# Designing a minibinder for a HIT domain protein

How can a small protein grip a surface where charged side chains and histidines lie among prolines and aromatic rings? Covering nonpolar groups is favorable, but polar groups stripped of water need new partners. Here the surface belongs to a HIT domain-containing protein from Bacillales.

Target sequence: MTASFTHKPEGYECPFCRVWGIEGPNQGTKQKEIIYQNEKVTAFIASKWWPNNKGHVLVVPNQHFENIFELPADYAVEIHRAAQLTAFAMKSTYGCDGISTRQHNEPAGNQDVWHYHLHVYPRYVNDQLYLTKGSQTDPDERSFYADKLRSWIKENI

Starting 72-residue binder: NEEERKAYYQLAYLLMAGKISKEEARRRYEALRAKFGPKSKDPYVAVRMQKIEDALNGIEPNSDTADYYKPQ

Here is the predicted structure of the unmutated complex.
């Protein structure tokens, strides 16, 4: 079942394509930020962090599926598996108190990049994730957090 | 209305990606409002119109991923 409507404008250069094997220009995503990748999905340290939730992860399909309506079930399974691995790695290497996931669909659903992406956040008691604002991060700091998660995942799968 | 959707989606993208100036975006936004009306019955458009207005008024987006349109 596929939606016929797209929110993707003409001439759209998807920021999540190309780096993950999807055609299109990419700005800023780097291989050293990747924590897990297979033929269907890529998980990487996000470039924007909330102040008390450092090192959160985005999980994206390696093909351009815009939202929950377009995402094939076999990609959804692999996204969930990557998110699960990420959550275990975060519990072990960040020592976080819990995990949240977020996924947005369509303008009213607060989606702004027209390529499906699932956030995995490390959570801490009183971290106020829903009340704070994110900001851009330093690539070297992202790589440091990526190394933690990647190393754990390699040793435990 | 597909023409209205395409126009506002493209404007929002060009503005958020920094491909046009705020001054140019404001001119285009007002032209679209003149053409299609100051408000839209289409919820897909209404949300995009609000995002454009916030950006033009210097209101920082509370978006999880809008920053990915900019150089990382």

All structures and binding effects described here are computational estimates that only experiments could confirm. Each variant is made from the best design so far and compared with it, and its edits are kept only if it ranks higher.

## Helices and the C-terminal loop

M16Y/D64I/Q72N scores below the starting design. It puts a ring in helix 1, removes a loop charge and shortens the last side chain. Neither design can be placed reliably on the target, so contacts offer no explanation.

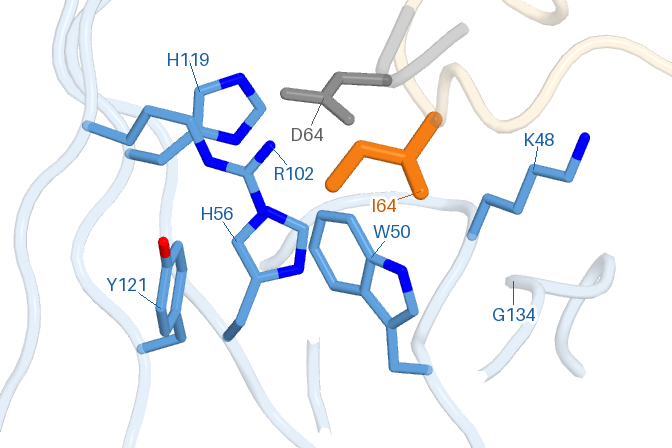
D64I near target Trp50, Arg102 and His119, with the old side chain gray, the new one orange and target residues blue. Throughout, dashed lines are the polar contacts of just the one model drawn; the text counts only contacts that most of the models share.

Y44N/D54N ranks far higher and is carried forward. A well-defined complex now emerges, in which binder Asn44, on helix 3, rests against target Pro107 and hydrogen-bonds to the Ala108 backbone. Binder Asn54 makes no lasting contact. A small amide may suit this target loop, but either edit could account for the gain.

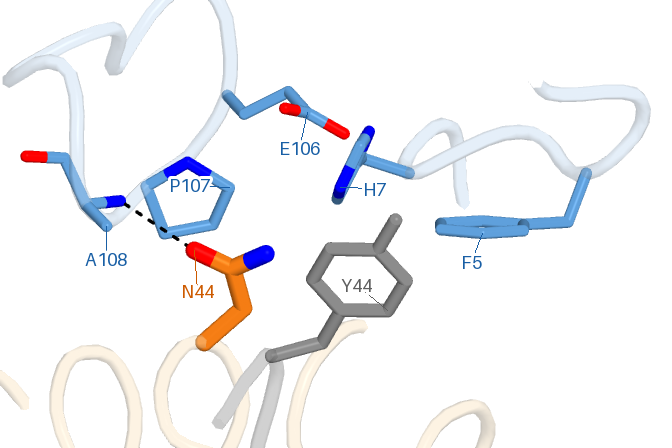
Y44N beside target Pro107 and Ala108.

M16Y/D64K is expected to be a much weaker binder, with no dependable placement. Binder Met16 only grazes the target, whereas Asp64 forms a salt bridge with target Arg102 and a hydrogen bond with His104. Lysine would bring positive charge toward that arginine, a plausible but unisolated cause.

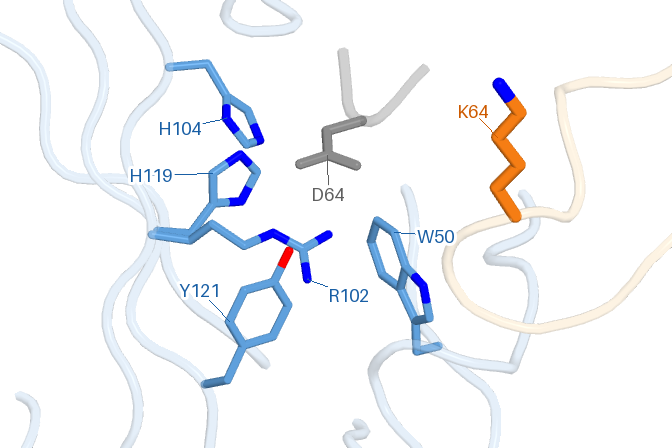
D64K overlaid on the earlier pose, near target Trp50, Arg102 and His104.

N44Y/S63D/Q72W ranks far lower. Binder Tyr44 contacts target Phe5, His7 and Glu106 instead of Pro107 and Ala108. Binder residue 63 switches its hydrogen bond from target Asp112 to Asn110, and Trp72 meets target Lys30, giving up hydrogen bonds to Ser47, Gln136 and Arg142. The salt bridge to target Arg102 also disappears, suggesting a widespread disturbance.

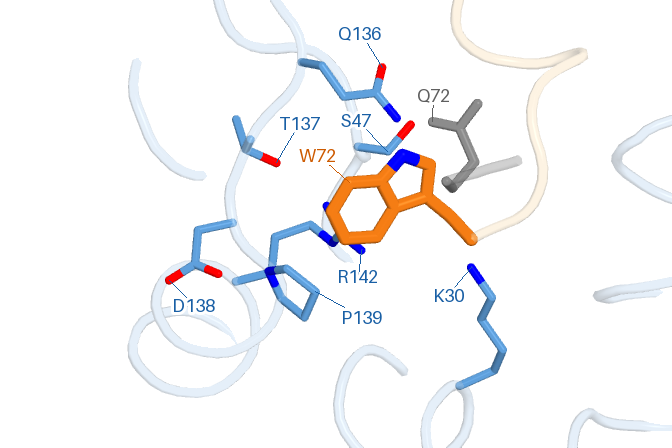
Q72W among target Lys30, Ser47, Gln136 and Arg142.

## Helix faces and neighboring loops

N44Y/R48Q/D67G is predicted to be severely damaging, and no reliable complex forms. Besides replacing Asn44, it removes the charges that pair binder Arg48 with target Asp112 and binder Asp67 with target Lys48. Glycine may also loosen the loop.

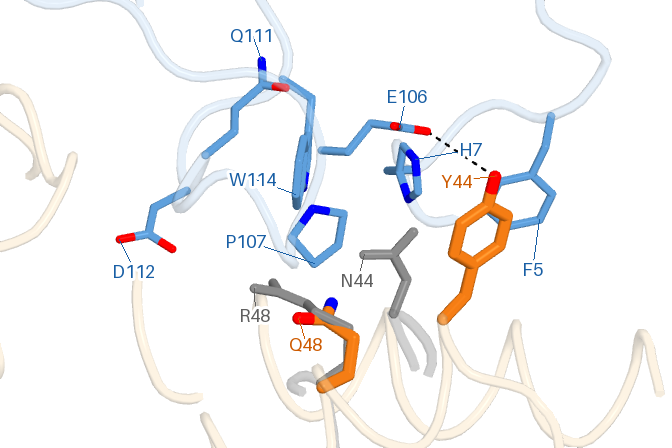
N44Y/R48Q near target Pro107, Asp112 and Trp114.

Q10Y/N44K/V47A scores far below the best design so far, leaving the binding geometry uncertain. Binder Gln10 and Asn44 hydrogen-bond to the target backbone at Glu10 and Ala108 respectively, while binder Val47 touches target Pro107. Replacing the amides and trimming the valine may spoil this close fit.

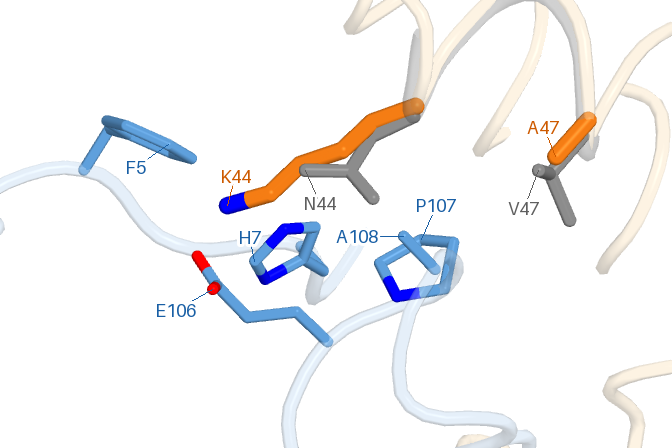
N44K/V47A overlaid on the earlier pose, beside target Pro107 and Ala108.

With Y13I/K19N/K51H, the design is a much poorer predicted binder and has no trustworthy pose. Binder Tyr13 lies against target Pro9 and Tyr12 and hydrogen-bonds to the Glu13 backbone, which an isoleucine side chain cannot do. Binder Lys19 and Lys51 pair with target Glu13 and Asp112 respectively, so lost charge attraction could contribute too.

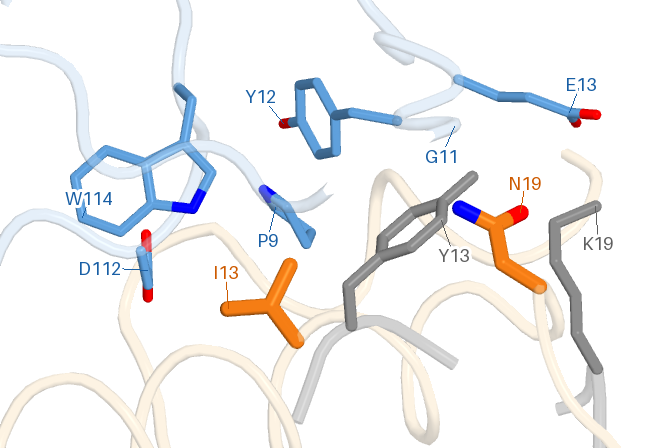
Y13I/K19N near target Pro9, Tyr12 and Glu13.

N54D/D67G ranks far lower and cannot be positioned with confidence. Glycine removes the side chain through which binder Asp67 engages target Lys48 and Gln136. Yet restoring an acid at binder position 54 may also matter, even though Asn54 has no steady partner.

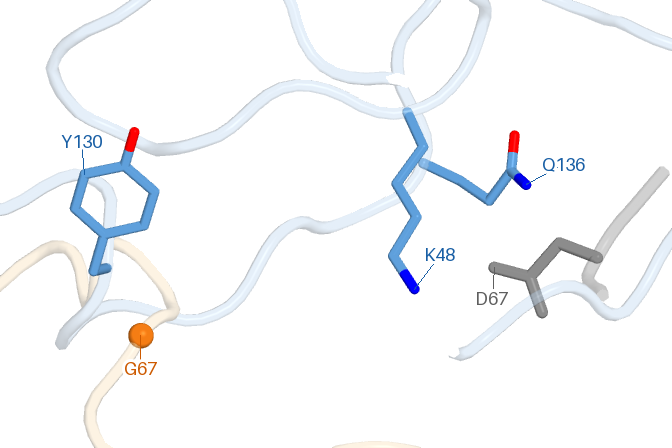
D67G overlaid on the earlier pose, near target Lys48 and Gln136.

For V47F/T65N, the prediction is a much weaker binder with no settled orientation. Phenylalanine may be too bulky where binder Val47 meets target Pro107. Binder Thr65 nestles against target Phe16, Val113 and His117, and asparagine lacks its methyl group. The effects cannot be separated.

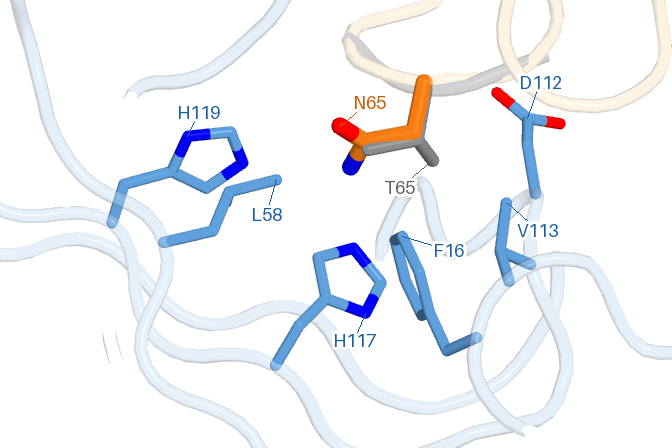
T65N among target Phe16, Val113 and His117.

## Around target Pro107 and Asp112

R48M/D67H scores above the best design so far and takes its place. Binder Met48 keeps arginine's packing against target Pro107 and Trp114, without the salt bridge to Asp112. Binder His67 trades charge pairing for packing against target Lys48 and Gln136 and a hydrogen bond to Ser47, while binder Ala66 gains contact with target Asp112. The lost salt bridges seem dispensable in this combination, perhaps because neutral side chains shed water more cheaply.

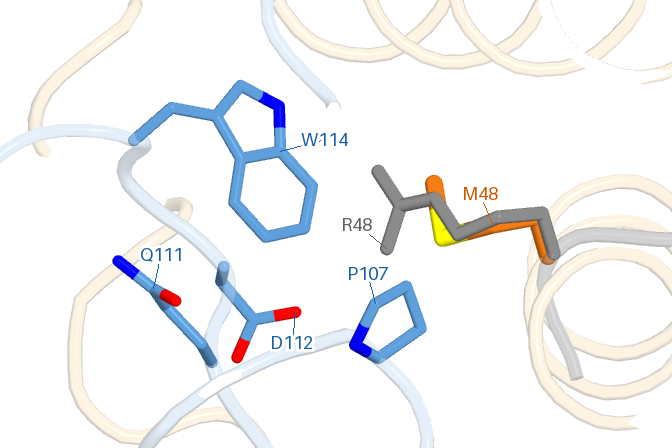
R48M beside target Pro107, Asp112 and Trp114.

N44Y/P61D is a far poorer predicted binder. Binder Tyr44 again leaves target Pro107 and Ala108 for Phe5 and Glu106, and binder Asp61 brings like charge near target Asp112. New contacts appear, including a salt bridge from binder Glu60 to target Lys133, but apparently do not compensate: binder Met48 loses target Trp114, and binder Thr65 loses target Val113.

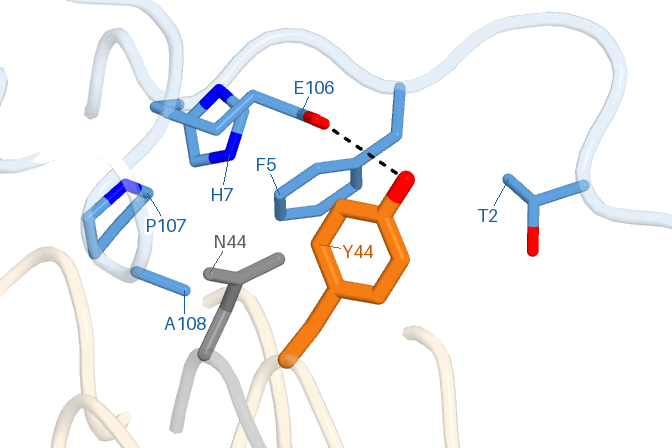
N44Y near target Phe5, Glu106 and Pro107.

M48F/H67Y ranks far lower and yields no convincing complex. Both edits add bulk, which may crowd target Pro107 and Trp114 around binder Met48, or disrupt the hydrogen bond from binder His67 to target Ser47.

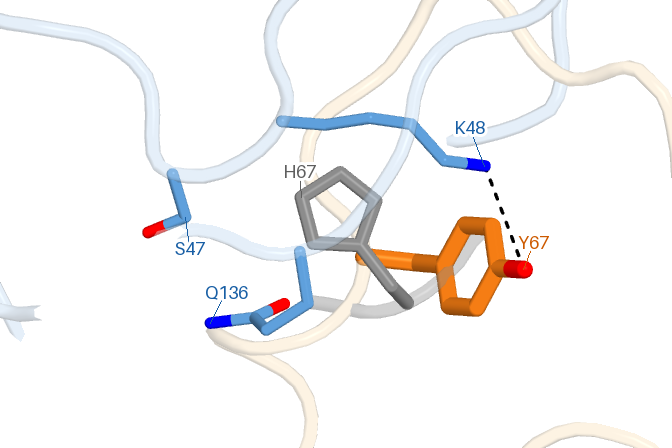
H67Y beside target Ser47, Lys48 and Gln136.

## The histidine pocket and its rim

K6Q/N62D/T65D is predicted to be advantageous, and its edits are kept. Binder Gln6 gains a hydrogen bond to the backbone of target Glu10, while binder Asp62 hardly reaches the target. Binder Asp65 hydrogen-bonds to target His117 and His119, and binder residues 64 and 65 gain backbone hydrogen bonds with target Asp112. Together these gains may outweigh placing an acid near Asp112 and losing its salt bridge with binder Lys51.

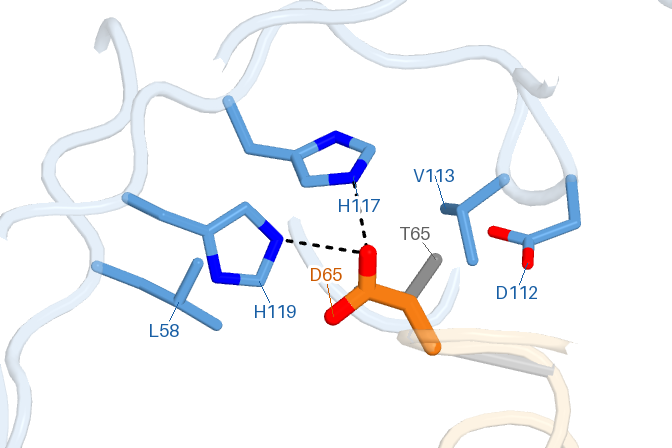
T65D among target Asp112, His117 and His119.

R5L/V47M/Y68Q scores far below the best design so far, and its placement becomes unreliable. Binder Tyr68 fits against target Pro15, Phe16, Phe44 and Leu58 while hydrogen-bonding to Ser47. Glutamine probably cannot fill that nonpolar space. However, the variant also replaces binder Arg5, which contacts target Phe5 and Thr6, and binder Val47, which contacts target Pro107.

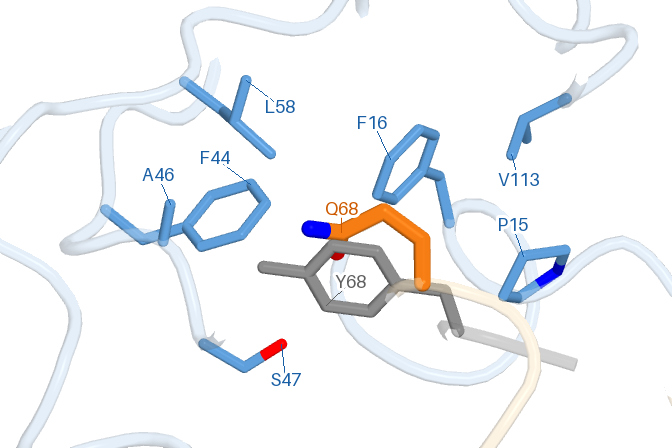
Y68Q among target Pro15, Phe16, Phe44, Ser47 and Leu58.

M48F/D65N is expected to bind much more weakly. The local contacts do not explain this well: binder Phe48 still meets target Pro107 and Trp114, and binder Asn65 still hydrogen-bonds to target His117 and His119. Elsewhere, binder Asp64 loses its hydrogen bond to target His104 and binder Gln72 its packing against target Ser47, suggesting a subtle loop shift.

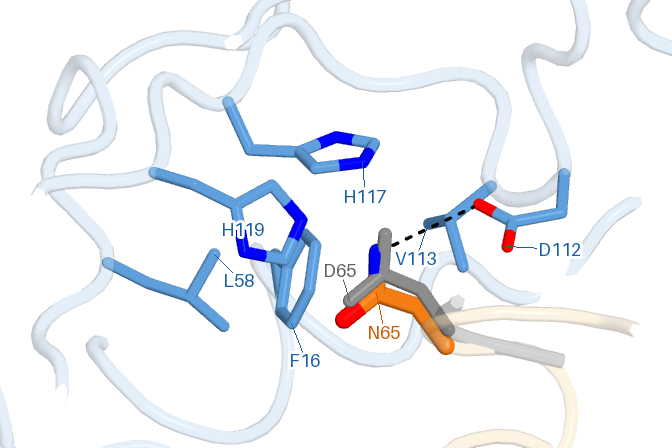
D65N near target Asp112, His117 and His119.

Y69F/Q72E ranks lower. Binder Phe69 retains packing against target Tyr12, Pro15 and Val113 but, lacking the hydroxyl, loses hydrogen bonds to Tyr12 and the Asp112 backbone. Binder Glu72 gains a salt bridge with target Arg142 while leaving Ser47. Hydrogen bonds to target Glu10 and His104 vanish too, so the new charge pair seems insufficient compensation.

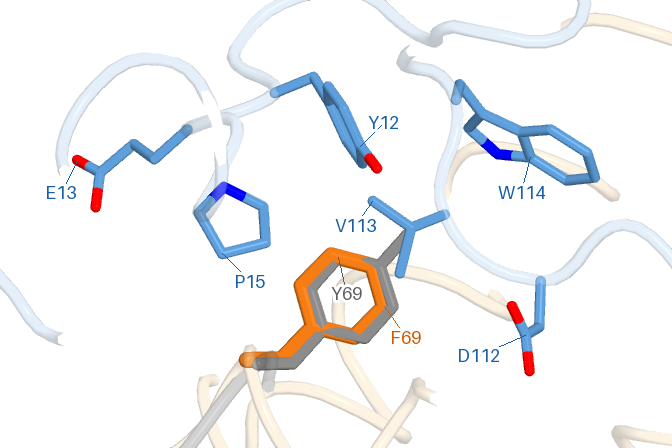
Y69F beside target Tyr12, Pro15, Asp112 and Val113.

## The whole interface

The best design overall carries K6Q/Y44N/R48M/D54N/N62D/T65D/D67H. It ranks far above the start, and its interface is predicted with confidence.

Final sequence: NEEERQAYYQLAYLLMAGKISKEEARRRYEALRAKFGPKSKDPNVAVMMQKIENALNGIEPDSDDAHYYKPQ

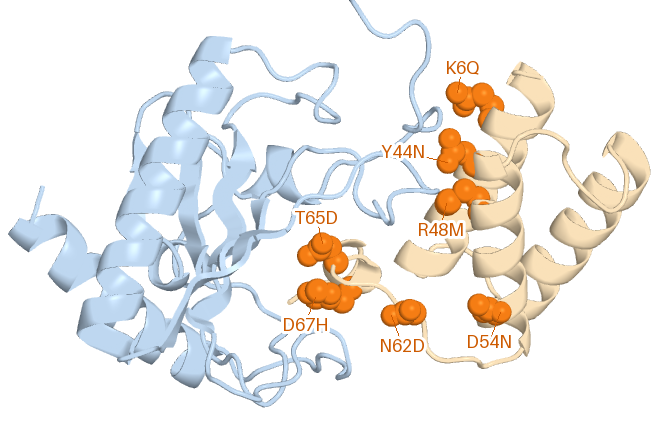
The final complex, with the target pale blue, the binder pale orange and side chains that differ from the start as orange spheres.

In the binder's C-terminal loop, the predictions favor acids at 64 and 65, facing target Arg102 and the histidines. They also favor tyrosines at 68 and 69, which combine ring packing with hydrogen bonds, and histidine at 67 and glutamine at 72 to reach target Ser47.

On helix 3, they favor a small amide at 44 and moderately sized nonpolar side chains at 47 and 48 around target Pro107. On helix 1, tyrosines at 9 and 13 cover target Pro9, while binder Arg5, Gln6 and Gln10 engage the target backbone.

Because every edit comes with others, these preferences remain inferences. With that caution, the predictions argue against aromatic rings at binder positions 44, 47 and 48, glycine at 67, replacing Asp64, and stripping the interface tyrosines of their rings or hydroxyls.